Variants of a minibinder against an anti-anti-sigma factor

The target is an anti-anti-sigma factor from Betaproteobacteria, or possibly one domain of that protein. The binding site lies mostly on helices and combines nonpolar surface with polar and charged side chains. The binder is a helical miniprotein of 93 residues. All structures, and all judgments of whether an edit helps, harms or preserves binding, come from computation rather than measurement.

Target sequence: MTNQSTVALPDLVTMHVASGVLQTMSKSLEAQTETTATVDAQGLQTFDSSAVAVLLELRRGLAQKGRLLQVINQPPKLLELVALYGVSELLPA

Starting binder sequence: SDIIAAMKAAKNEKDVDKQIKKLEDIYDDVMALAKKKGKKIRRKLEGVAEFVELIIVILADGNKDKDLLSYLFDNLIKQYAKIKAMMEAGEDN

Folding the sequences together gives this model.
């Protein structure tokens, strides 16, 4: 039910795995046609700044196709990093 | 401060590998500084180091979005300058 146009972040997004996560999620989002692509961050548990980098890269790829990114269920630590980096407006909830 | 000058030099560096190397050096310098500070300032400087890491990840992934990169560098410099002003004012040494 909740995953019809949503793509989930995995539980681990750190520098070591970020490129693979980006590639996998990009392919999943490209399979969808909705104007707003929704990423679900509820499962995210272990992460660093790479999680924000992945999200910003997904946003860029979507924007090249005229699509918008929405990131729902951002955990408090992720919201903190997004605010610290000044990119909250680029990664709307 | 040498760190602000280093951040500006990294922003203007045209060679991506050299740009990443400059950012890696900045990361080390910021972390070394953080270890000399009290909890409040140390946590803020650690946040700046994570911000540097964000930019490294974006560059390493091959992102050439000059507007995003310029925005992130400017925000990085702004965040560090605010912390530098706090340190000069004697906050939470």

In the starting model, the binder's third helix lays L54, V57 and I58 around target A53, while Y71 and N75 of its fourth helix hydrogen-bond to the backbone of target G86 and Y85, respectively. Each mutant is built from and compared with the running best, initially this starting design.

The first mutant, N75F, is predicted to bind far more weakly than the running best. Phenylalanine cannot reproduce the asparagine's hydrogen bond to the backbone of target Y85, and the mutant has no reliable bound arrangement. The lost bond may help to position the fourth helix.

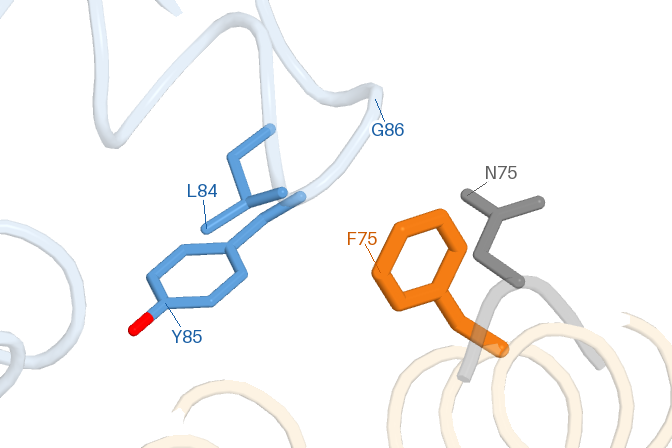
Binder edit N75F beside target L84, Y85 and G86, with the old side chain in gray, the new one in orange and target residues in blue. Here and below, any dashes link polar atoms that lie close in one sampled model; the description keeps to bonds found in a majority of the models.

For L54W/N75V, the computed verdict is strongly destabilizing for binding. Binder L54 normally sits among target S49, V52, A53 and Y85, where tryptophan may be too large, and valine removes the polar group at binder position 75. The mutant cannot be placed with confidence, and the two effects cannot be separated.

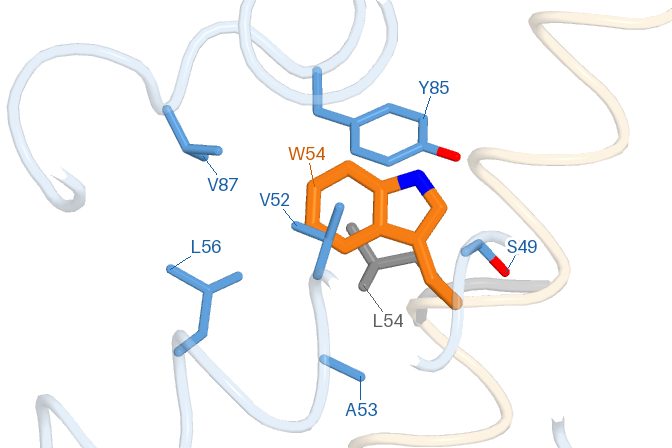
Binder edit L54W, laid onto the earlier design's pose, among target S49, V52, A53 and Y85.

The E50Q/N75F mutant is expected to associate far less readily than the running best. Binder E50, in the third helix, bonds to target S49 through its backbone, which glutamine could also do, yet no dependable pose results. Since N75F alone is similarly damaging, little can be concluded about E50Q except that it offers no rescue.

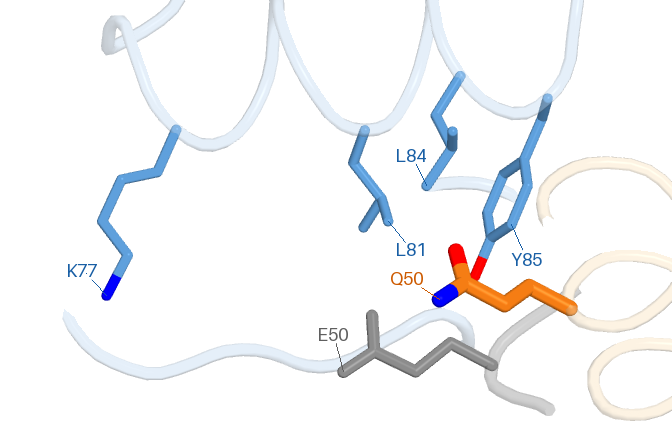
Binder edit E50Q with target K77, L81, L84 and Y85.

With G47L/L72Y, the binder is predicted to bind more weakly than the running best. Binder G47, in the third helix, only grazes target L84, as L72 in the fourth does target V87. Larger side chains could crowd these margins, but the mutant's placement is uncertain and neither edit can be singled out.

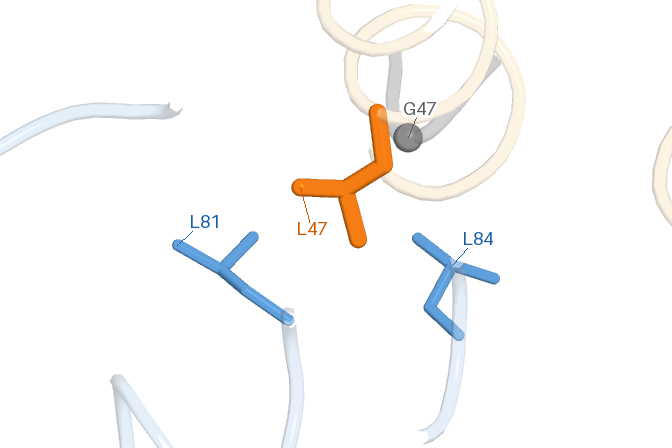
Binder edit G47L near target L81 and L84.

The edit D61G is computed to be neutral for binding, and the running best is unchanged. Binder D61, in the third helix, holds a negative charge near target E57. Glycine removes that charge but makes no persistent contact. Relieving the repulsion seems insufficient, or its benefit may be offset by glycine's low helix propensity.

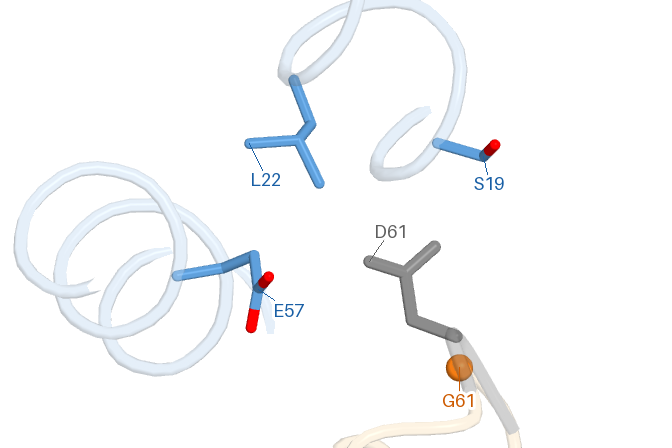
Binder edit D61G facing target S19, L22 and E57.

The D65Y mutant associates less readily than the running best, according to the prediction. Binder D65 lies in a loop and just reaches target R60, whereas the tyrosine mutant has no well-defined pose. A negative charge may be useful beside this arginine even without close contact.

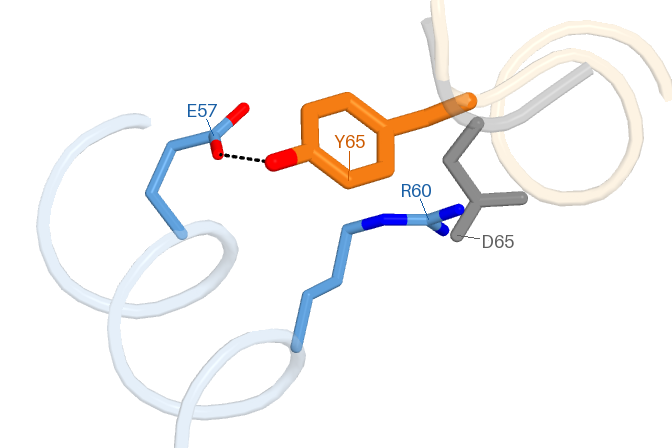
Binder edit D65Y near target E57 and R60.

A binder carrying L72P is predicted to bind far more weakly than the running best. The leucine's marginal contact with target V87 hardly explains this, or the absence of a reliable pose. Proline lacks a backbone amide hydrogen and probably distorts the fourth helix, which presents binder Y71 and N75.

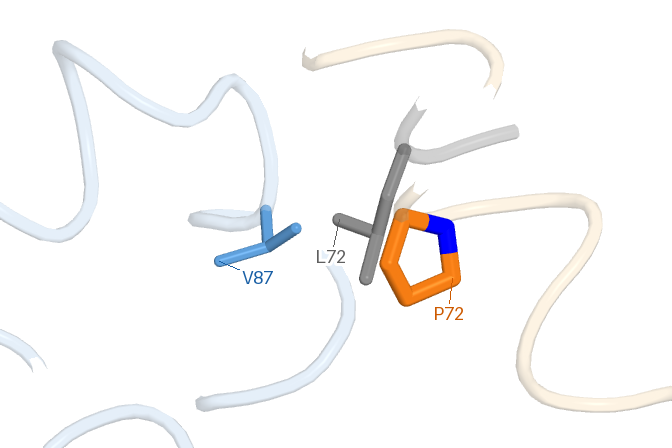
Binder edit L72P beside target V87.

For E53H/D61L, the computed verdict is strongly stabilizing for binding, and this mutant becomes the running best. In the third helix, binder E53 lay against target M15 and near the like charge of target D48; histidine instead hydrogen-bonds to target S49. Leucine removes the charge facing target E57 and settles against target A18, S19, L22, A53, V54 and E57. Binder E50 also engages target S49 more closely, although it now approaches target D48. Reduced repulsion at the edited positions and added nonpolar burial are both plausible causes, and this mutant does not apportion the gain.

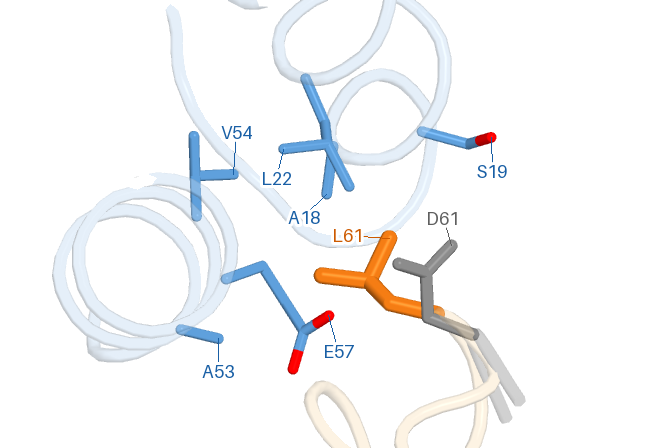
Binder edit D61L among target A18, S19, L22, A53, V54 and E57.

The Q79L mutant is expected to associate more readily than the running best, and the edit is carried forward. Binder Q79, in the fourth helix, both rests on target L84 and hydrogen-bonds to its backbone. Leucine retains only the packing, which suggests that a hydrophobic partner for this target leucine is worth more than the polar bond.

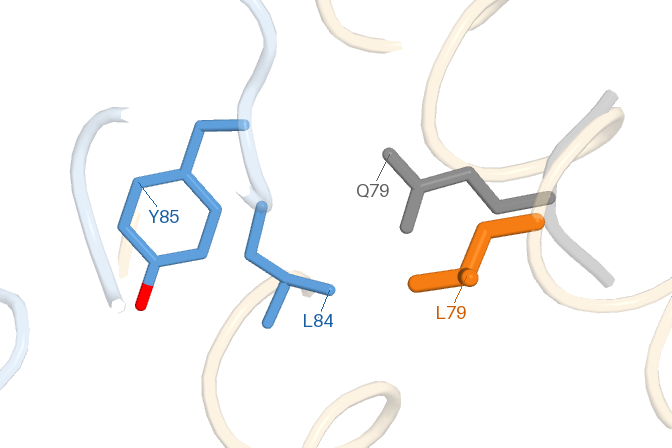
Binder edit Q79L beside target L84 and Y85.

With H53W, predicted binding is weaker than for the running best. Tryptophan gives up the histidine's hydrogen bond to target S49 and leans on target M15 instead. At this position the added packing apparently does not repay the lost polar contact.

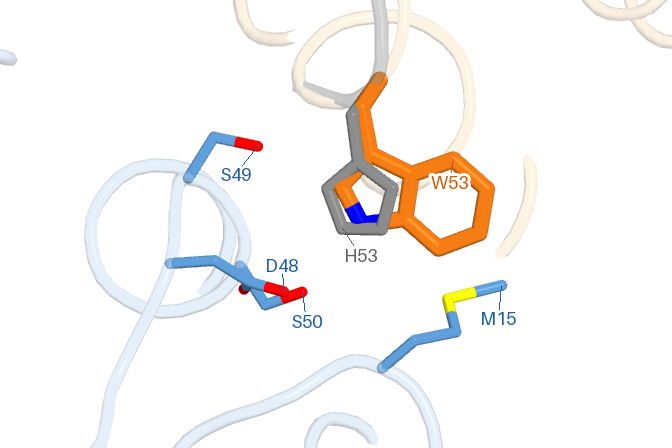
Binder edit H53W with target M15, D48, S49 and S50.

The edit D65E is neutral for binding in the model and is not retained. The longer glutamate lies against target R60, which aspartate only brushes. Together with the tyrosine result, this suggests that the charge of this binder loop residue matters more than its reach.

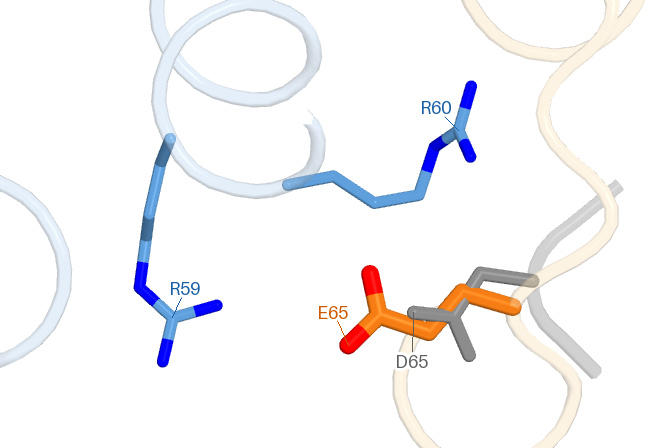
Binder edit D65E near target R59 and R60.

The E50F/L72F mutant is predicted to associate far less readily than the running best. Binder position 50 exchanges its contacts with target S49 for a backbone hydrogen bond to target Y85. Binder F72 meets target L56 and V87, and binder H53 gains contact with target M15, but binder N75 loses its bond to the target Y85 backbone. One or both rings may displace the fourth helix; evidently new packing does not guarantee a better prediction.

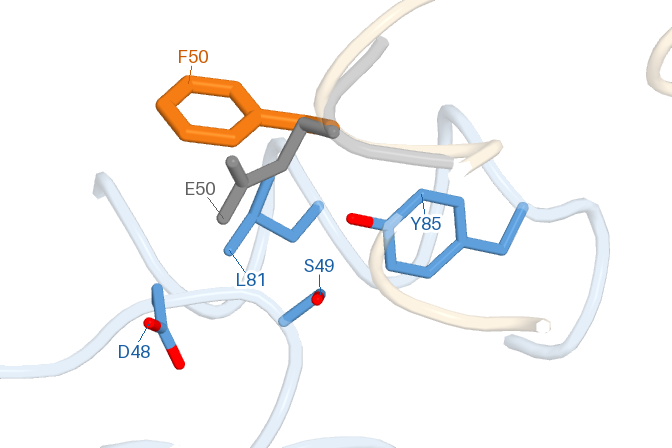
Binder edit E50F with target D48, S49, L81 and Y85.

A binder carrying E50S is predicted to bind more strongly than the running best and replaces it. The glutamate bonded to target S49 but lay close to the acidic target D48. Serine removes that charge and hydrogen-bonds to target Y85 through both backbone and side chain. A small neutral hydroxyl appears to suit the position well enough to outweigh a loss of packing between binder Y71 and target G86.

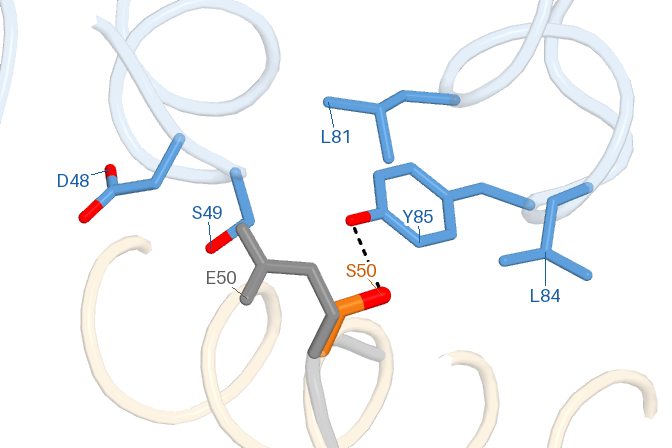
Binder edit E50S with target D48, S49, L81, L84 and Y85.

For L61N, the computed verdict is destabilizing for binding. Asparagine is similar to leucine in size but only skims target A18 and S19, leaving target L22, A53 and E57. Binder N63 also ceases to rest against target E57. Because asparagine is uncharged, the result implies that leucine contributes hydrophobic contact beyond simply removing the original aspartate's charge.

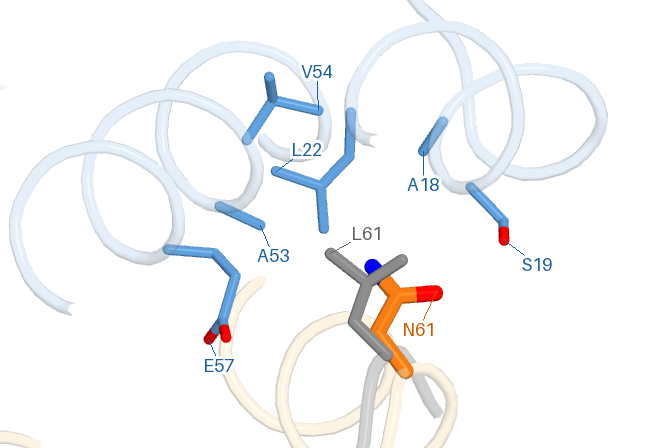
Binder edit L61N facing target A18, S19, L22, A53 and E57.

The F51T mutant is expected to associate about as readily as the running best, which keeps F51. Either side chain contacts target Y85 from the third helix, so the ring seems dispensable. Binder Y71 regains contact with target G86, while binder S50 loses its backbone bond to target Y85 and binder L79 its packing against target L84.

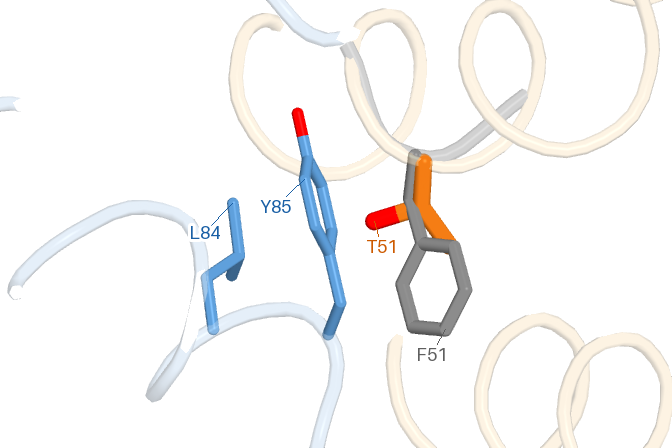
Binder edit F51T beside target L84 and Y85.

With L61I, the binder is predicted to bind about as strongly as the running best, and leucine stays. Isoleucine covers the same target residues, A18, S19, L22, A53 and E57. This patch appears to favor an aliphatic side chain of this size regardless of where it branches.

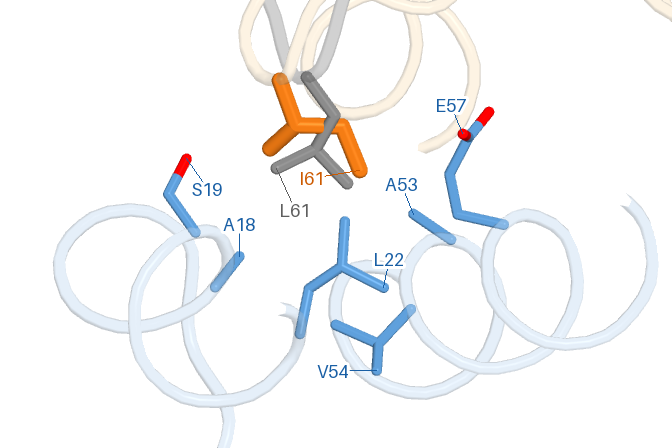
Binder edit L61I among target A18, S19, L22, A53 and E57.

The pair N63I/N75R is computed to be neutral for binding and is not carried forward. In the binder loop, isoleucine keeps contact with target E57 but loses the hydrogen bond. Arginine preserves the bond to the target Y85 backbone and also lies along target Y85 and G86. Elsewhere, binder Y71 gains packing with target G86, binder L61 loses it with target A53 and E57, and binder L79 loses it with target L84. The edits could offset each other, but position 75 seems to accept a large residue that can still donate a hydrogen bond.

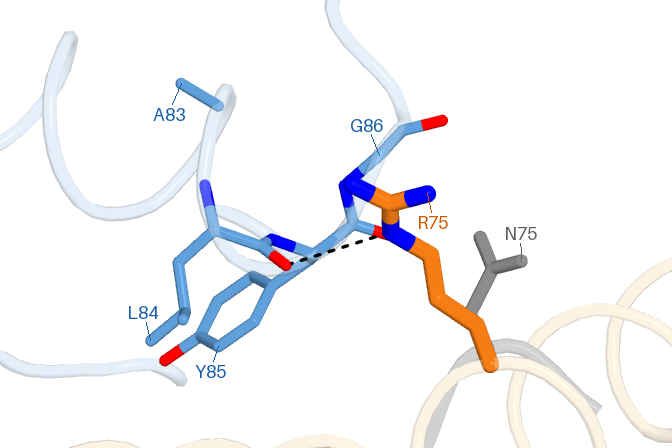
Binder edit N75R beside target A83, L84, Y85 and G86.

The L54I/N63R mutant is predicted to associate far less readily than the running best. Binder L54 occupied the center of the site and binder N63 bonded to target E57; neither replacement can be located reliably. Arginine would ordinarily complement a glutamate, so a poor fit of the beta-branched isoleucine is a reasonable suspicion, but neither edit is tested alone.

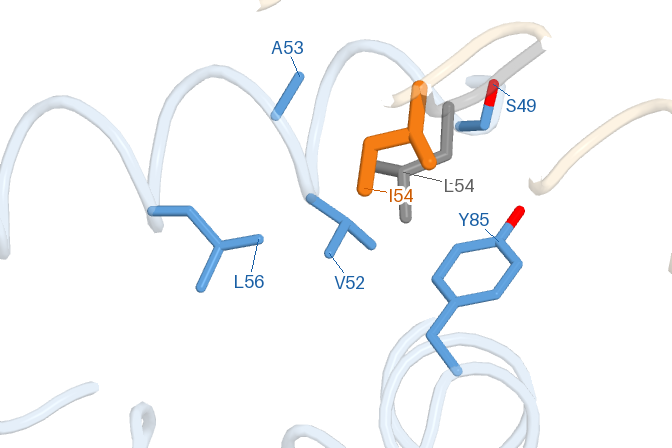
Binder edit L54I among target S49, V52, A53, L56 and Y85.

With N63M, predicted binding is about as strong as for the running best, which is kept. Methionine forgoes the hydrogen bond to target E57 and stretches across target E57 and R60, while binder L61 adds contact with target V54. Packing can apparently substitute for the polar bond in this loop.

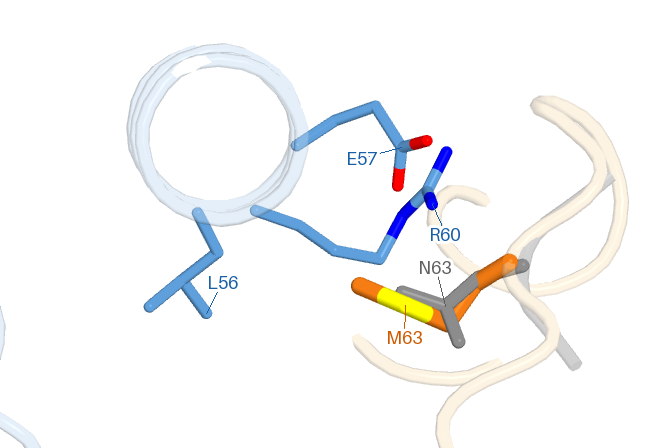
Binder edit N63M near target L56, E57 and R60.

The best design of the series is E50S/E53H/D61L/Q79L. It ranks far above the starting design in predicted binding, and its interface is modelled with confidence.

Final binder sequence: SDIIAAMKAAKNEKDVDKQIKKLEDIYDDVMALAKKKGKKIRRKLEGVASFVHLIIVILALGNKDKDLLSYLFDNLIKLYAKIKAMMEAGEDN

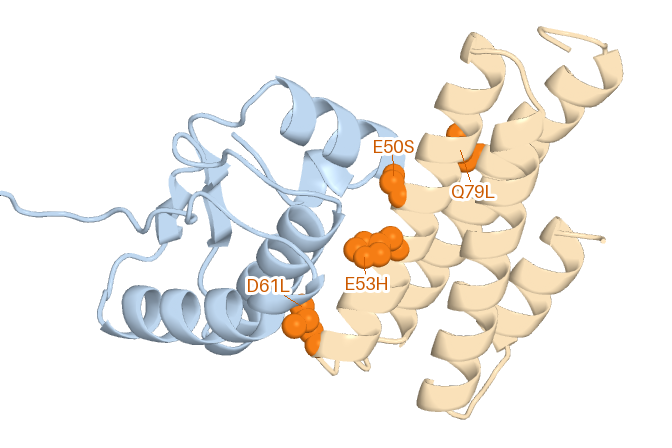
The whole final complex, with the target in pale blue, the binder in pale orange and side chains that differ from the start as orange spheres.

Against this target, the predictions favor a row of aliphatic side chains on the binder's third helix. L54 sits between target S49, V52, A53 and Y85, V57 and I58 adjoin target A53, and leucine or isoleucine at position 61 covers the patch around target A18 and L22. Near target D48, they favor polar residues without negative charge, with binder S50 bonding to target Y85 and binder H53 to target S49. On the fourth helix, they favor a hydrogen-bond donor at position 75 for the target Y85 backbone and leucine at 79 against target L84. Binder Y71 bonds to the target G86 backbone, although it, like V57 and I58, is never varied. Binder positions 51 and 63 appear more permissive, and 65 accepts either acidic residue.

The predictions disfavor binder acids facing target D48 or E57, tryptophan at binder position 53, asparagine at 61, tyrosine at 65, proline at 72 and phenylalanine at 75. Replacing binder L54 or placing an aromatic ring at 50 or 72 also looks unfavorable, though that evidence comes only from mutants with paired edits.